# Substitutions in a minibinder against a PAC domain-containing protein

The target is a PAC domain-containing protein from Clostridium saccharobutylicum.

Target sequence: MEKFKELVELAANKNVRAEILIRNDRDRGWFVHLLFPIDSFNGEHEFKSLFKEYSHDLDALLNRLELFIHNTQF

Starting binder sequence: MIEEMLSVLNDIFDEWLKRGAQVSLRTYGDNHFILIIERDNLEISIRLREKKGKLSISVRIIRNGKVQYVEFKTAEELKKLLKEYQ

All structures and binding effects described here are computed, and none has been measured experimentally.

(1) In silico, the affinity of the p.Leu25Ile candidate is on par with that of the starting design, the initial baseline. In the binder's first strand, either residue rests against target Phe4 and forms a main-chain hydrogen bond with target Ile22, so moving the side-chain branch appears to cost little. Binder Glu3 also comes near the like-charged target Glu9. Leu25 is retained.

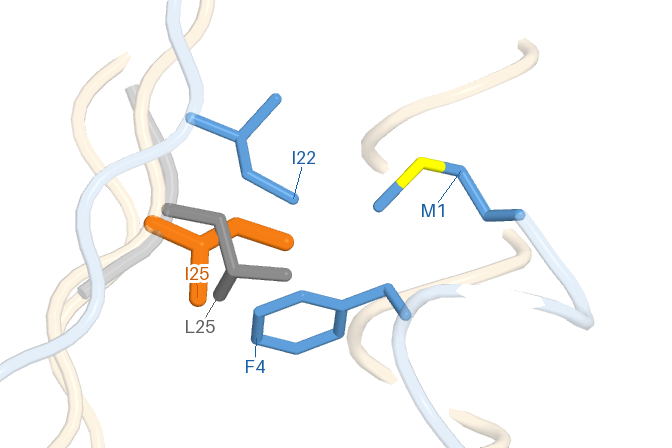
The p.Leu25Ile substitution, with the old side chain in gray, the new one in orange and target Met1, Phe4 and Ile22 in blue. These views use one predicted model apiece and draw its polar contacts as dashes; the text goes by what most predictions agree on, which may be fewer bonds.

(2) Adding p.Arg26Gln to the binder should leave binding about the same. Arg26, in the first strand, forms a salt bridge with target Glu19, whereas the neutral glutamine simply lies against that residue. The charge pair therefore seems to contribute little, and the baseline is unchanged.

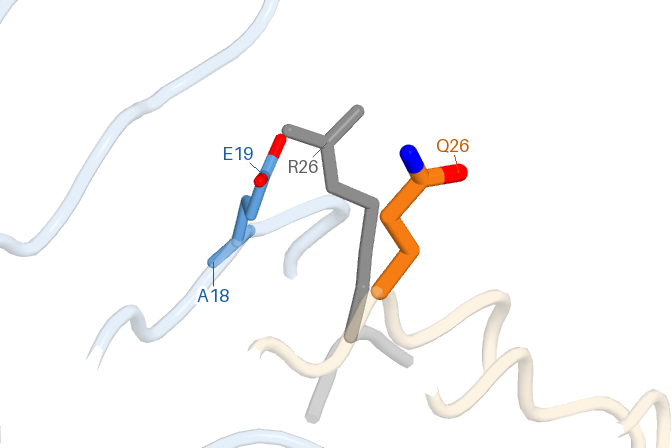
The p.Arg26Gln substitution beside target Ala18 and Glu19, with the old binder superimposed on the new pose.

(3) Against the target, p.Ser24Glu is predicted to make a far better binder. The short serine in the first strand only grazes target Leu21, Ile22 and Arg23. Glutamate reaches far enough to pack against Leu21 and Arg23 and forms a salt bridge with the latter. Further along, binder Thr27 gains contact with target Val8 and binder Gly29 forms a main-chain hydrogen bond with target Ala18, although binder Leu6 leaves target Phe4 and binder Arg26 loses its salt bridge. Fuller packing, charge complementarity and extended strand pairing may each contribute. This candidate becomes the baseline.

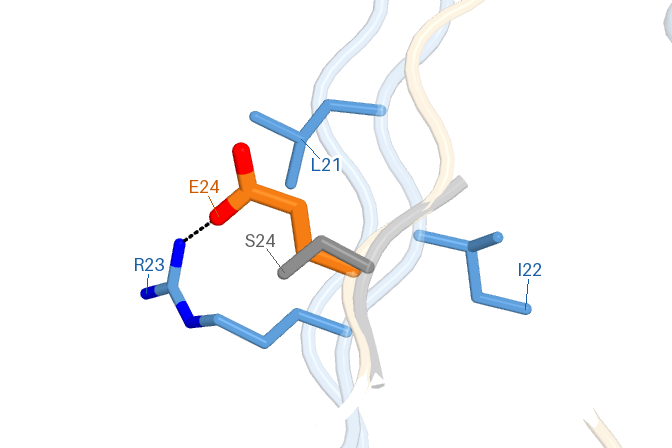
The p.Ser24Glu substitution with target Leu21, Ile22 and Arg23.

(4) The computed affinity of the p.Phe13Tyr candidate declines relative to the baseline. Phe13, in the binder's first helix, contacts target Met1 and Trp30. Tyrosine keeps Trp30 and forms a hydrogen bond to the backbone of target Asn24, but gives up Met1. Binder Leu6 also loses target Val8, while binder Leu25 gains packing against target Ile22. The new bond may not repay the cost of placing a hydroxyl among nonpolar groups. Phe13 is retained.

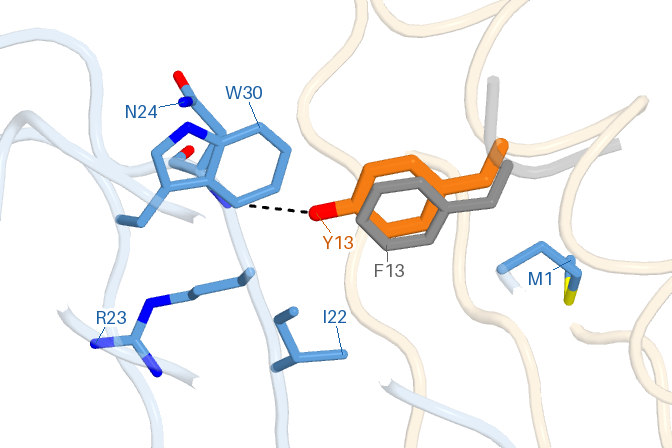
The p.Phe13Tyr substitution with target Met1, Ile22, Arg23, Asn24 and Trp30.

(5) Adding p.Leu6Phe is expected to make binding tighter. In the baseline, this first-helix leucine touches target Lys5 and Val8; phenylalanine instead meets target Phe4 and Lys5. Binder Ile2 now settles against target Lys5 and Glu9, and binder Leu25 against target Ile22, although binder Phe13 loses target Met1. The larger ring plausibly fits better between an aromatic neighbor and the aliphatic stem of the lysine. The baseline becomes p.Leu6Phe + p.Ser24Glu.

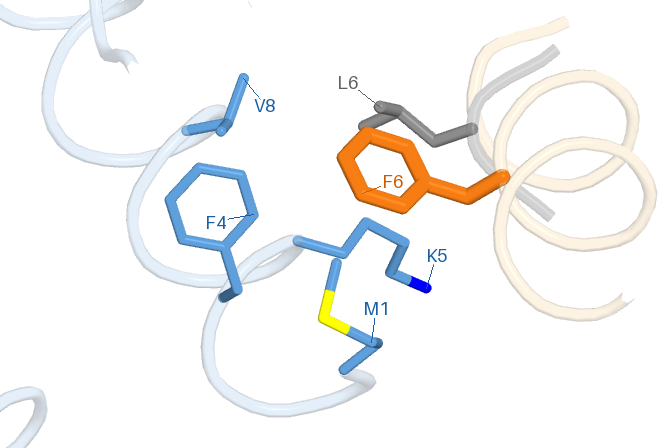
The p.Leu6Phe substitution with target Met1, Phe4, Lys5 and Val8.

(6) The p.Thr27His substitution makes for a worse binder in the predictions. Thr27, in the first strand, contacts target Phe4 and Val8 and hydrogen-bonds to the backbone of target Ile20 through both its main chain and its hydroxyl. Histidine keeps only Val8 and the main-chain bond. Strand pairing shifts, with binder Gly29 releasing target Ala18 and binder Val23 bonding to target Asn24. Binder Ile2 and Leu25 also lose their packing against target Lys5 and Ile22, respectively. The imidazole may be too bulky for this site, and it is not carried forward.

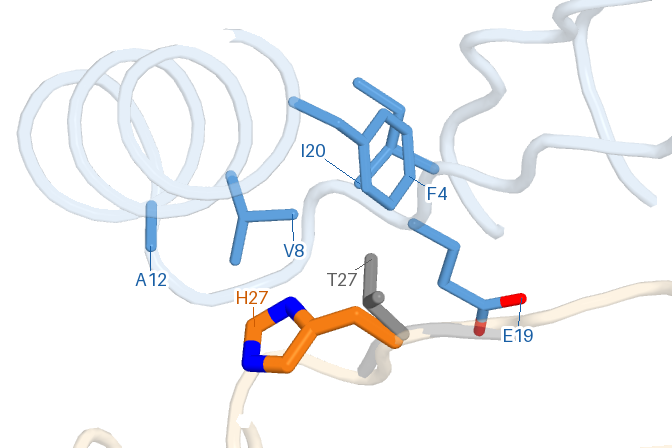
The p.Thr27His substitution with target Phe4, Val8, Ala12, Glu19 and Ile20.

(7) In silico, the p.Thr27Ala candidate roughly matches the baseline in affinity. Like histidine, alanine keeps target Val8 and the main-chain bond to target Ile20, loses target Phe4 and the hydroxyl bond, and shows the same shift in strand pairing. It does, however, preserve the packing of binder Ile2 and Leu25. The comparison suggests that the histidine penalty arises from fitting in the ring more than from losing the threonine. Thr27 stays.

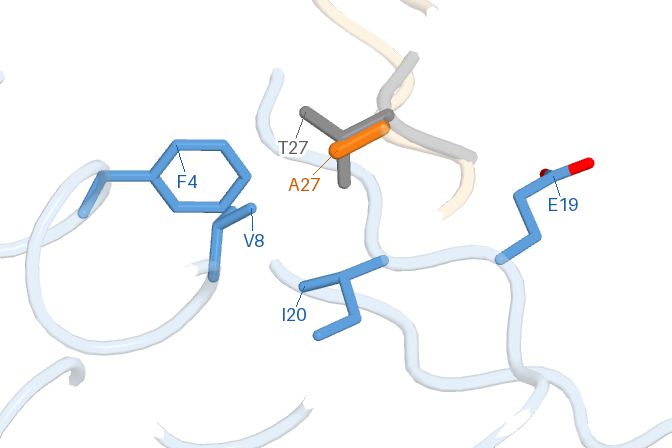
The p.Thr27Ala substitution with target Phe4, Val8, Glu19 and Ile20.

(8) Introducing p.Glu3Gln should make no appreciable difference to predicted binding. Glu3, in the binder's first helix, lies against target Lys5 and forms a salt bridge with it, but is also near the negatively charged target Glu2. Glutamine offers a hydrogen bond to Lys5 instead. Removing an attraction and a repulsion together may leave little net effect. The baseline keeps Glu3.

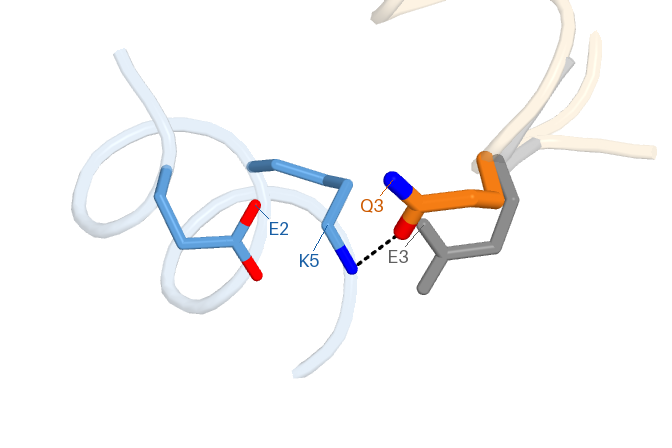
The p.Glu3Gln substitution with target Glu2 and Lys5.

(9) Against the target, p.Lys66Arg yields an essentially unchanged binder as modelled. The position lies in the binder's fifth strand, where neither basic residue makes lasting contact with the target. The substitution is not adopted.

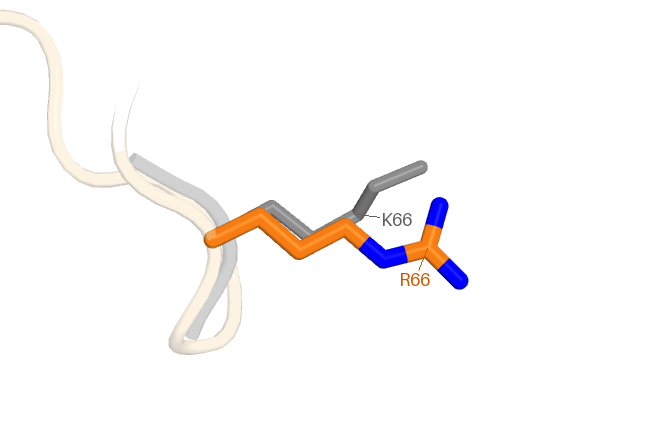
The p.Lys66Arg substitution, with no target residue near enough to be drawn.

(10) The computed affinity of the p.Lys79Leu candidate is level with the baseline. A charged side chain in the binder's second helix becomes hydrophobic, but neither engages the target consistently, which probably explains the indifference. Lys79 is retained.

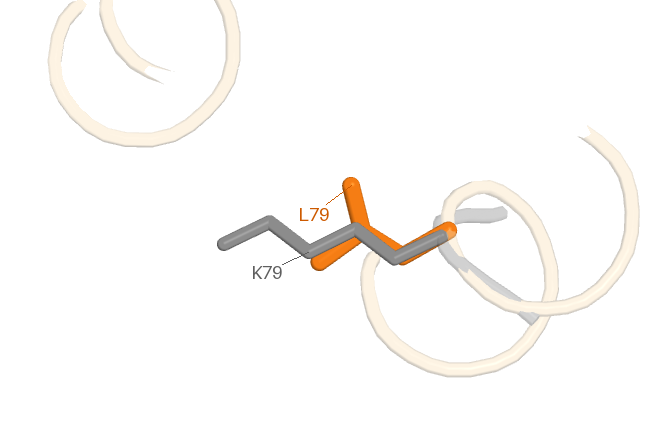
The p.Lys79Leu substitution, with no target residue within drawing range.

(11) Adding p.Glu24Gln is predicted to leave binding much as it is. Glutamine still lies along target Arg23, although the salt bridge and the contact with target Leu21 disappear. The large gain over serine in candidate 3 is thus unlikely to rest on charge alone; a polar side chain long enough to pack against Arg23 may suffice. Glu24 remains in the baseline.

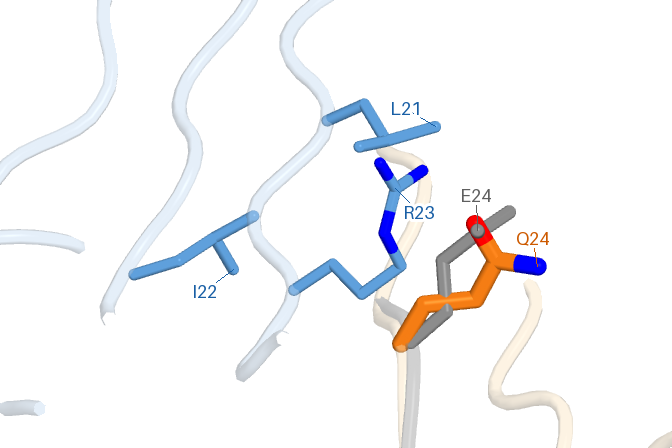
The p.Glu24Gln substitution with target Leu21, Ile22 and Arg23.

(12) The p.Gly20Lys substitution is expected to make neither a better nor a worse binder. The backbone of Gly20, in a binder loop, hydrogen-bonds to target Arg26, whereas lysine only brushes that residue. This bond appears dispensable, but the change brings no advantage and Gly20 stays.

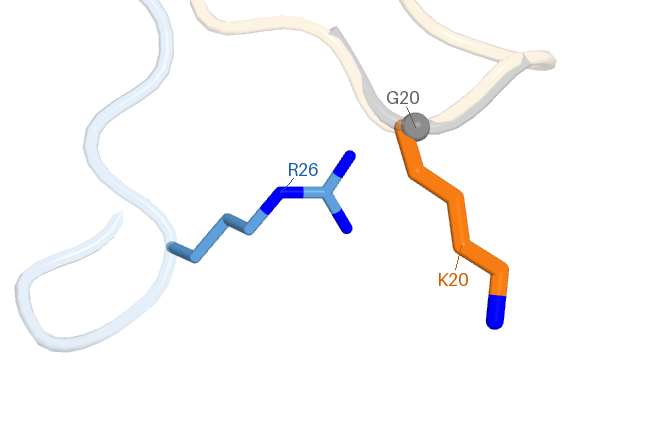
The p.Gly20Lys substitution with target Arg26.

(13) In silico, the affinity of the p.Phe6Tyr candidate falls below the baseline. Tyrosine preserves the ring contacts with target Phe4 and Lys5, and additionally touches target Met1 and hydrogen-bonds to its backbone. Binder Phe13 regains target Met1, while binder Ile2 loses target Lys5. These contacts do not readily explain the decline, although stripping water from the hydroxyl is a possible cost. Phe6 is retained.

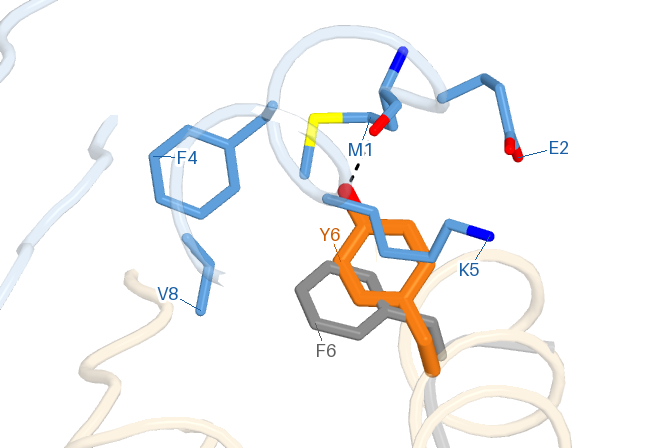
The p.Phe6Tyr substitution with target Met1, Glu2, Phe4, Lys5 and Val8.

(14) Adding p.Glu24Arg is predicted to make binding far weaker. Arginine keeps contact with target Leu21 but abandons target Arg23 for a salt bridge with target Glu19, and the binder adopts a different pose. Since both glutamate and glutamine are accommodated here, repulsion from Arg23 is a likely cause, and the new charge pair does not appear to compensate. The baseline keeps Glu24.

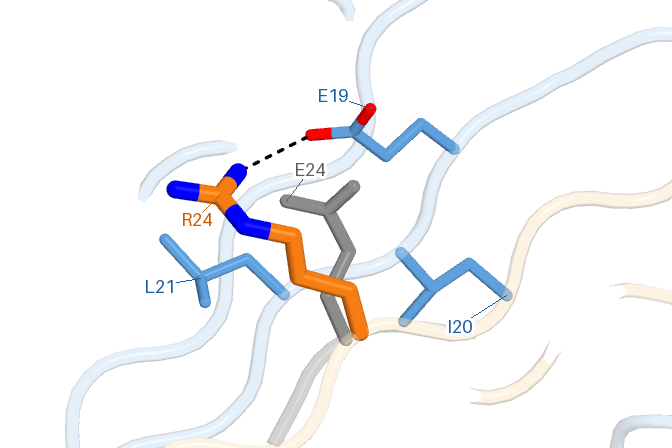
The p.Glu24Arg substitution beside target Glu19, Ile20 and Leu21, with the old binder superimposed on the new pose.

(15) Against the target, p.Leu17Met makes for a comparable binder in the predictions. Both side chains extend from the first helix to touch target Asn24, so the more flexible methionine seems an adequate stand-in. Binder Glu3 loses its packing against target Lys5 without evident consequence. Leu17 stays.

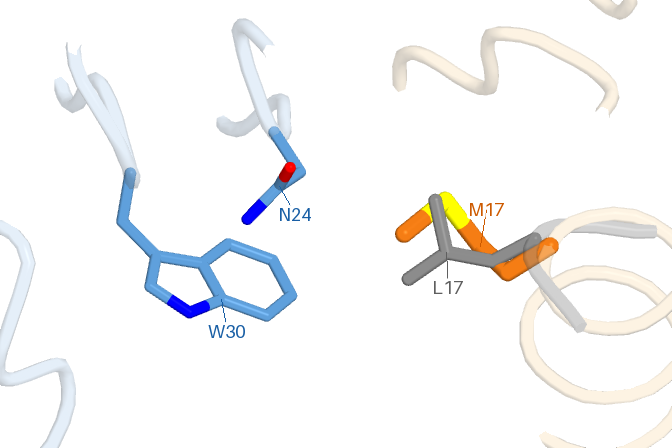
The p.Leu17Met substitution with target Asn24 and Trp30.

(16) The modelled affinity of the p.Phe13Ile candidate is on par with the baseline. Isoleucine loses the ring's contact with target Trp30 and only skims target Met1, while binder Val23 gains a main-chain hydrogen bond with target Asn24. Either the aromatic contact matters little or the added pairing offsets its loss. Alongside candidate 4, this suggests that nonpolar character matters more here than a ring. Phe13 is retained.

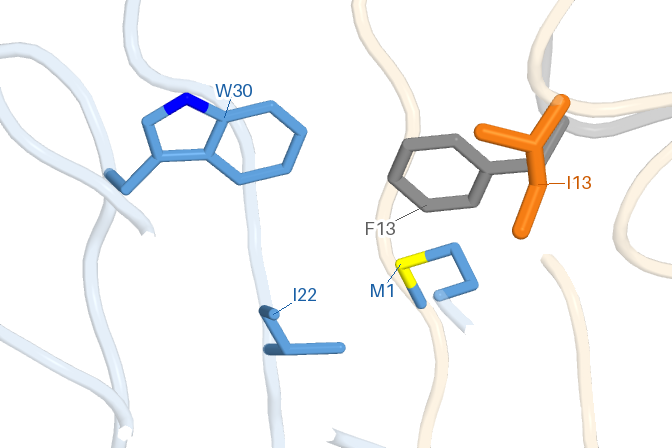
The p.Phe13Ile substitution with target Met1, Ile22 and Trp30.

The best design overall is candidate 5, p.Leu6Phe + p.Ser24Glu. It is predicted to bind far better than the starting design, and its interface is modelled with confidence.

Final binder sequence: MIEEMFSVLNDIFDEWLKRGAQVELRTYGDNHFILIIERDNLEISIRLREKKGKLSISVRIIRNGKVQYVEFKTAEELKKLLKEYQ

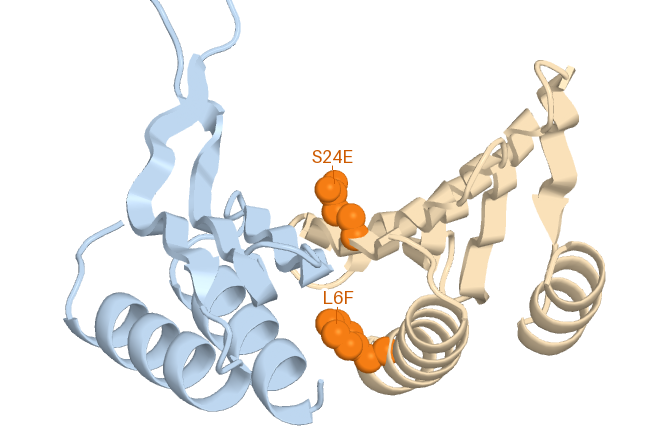
The whole final complex, with the target in pale blue, the binder in pale orange and the side chains that differ from the start as orange spheres.

The predictions favor a binder whose first strand and following loop pair with the target backbone, joining binder Leu25, Thr27 and Gly29 to target Ile22, Ile20 and Ala18, while its first helix covers target Met1, Phe4, Lys5 and Trp30. On the binder, they favor a long acidic or neutral polar side chain at position 24, facing target Arg23, and phenylalanine at position 6, against target Phe4 and Lys5. Binder position 27 suits a small residue, threonine or alanine, and positions 13, 17 and 25 accept the nonpolar alternatives examined. The substitutions at binder positions 3, 20, 26, 66 and 79 have little computed effect. The predictions disfavor arginine at position 24 most strongly, and also histidine at 27 and tyrosine at 6 or 13, even though each tyrosine adds a hydrogen bond to the target.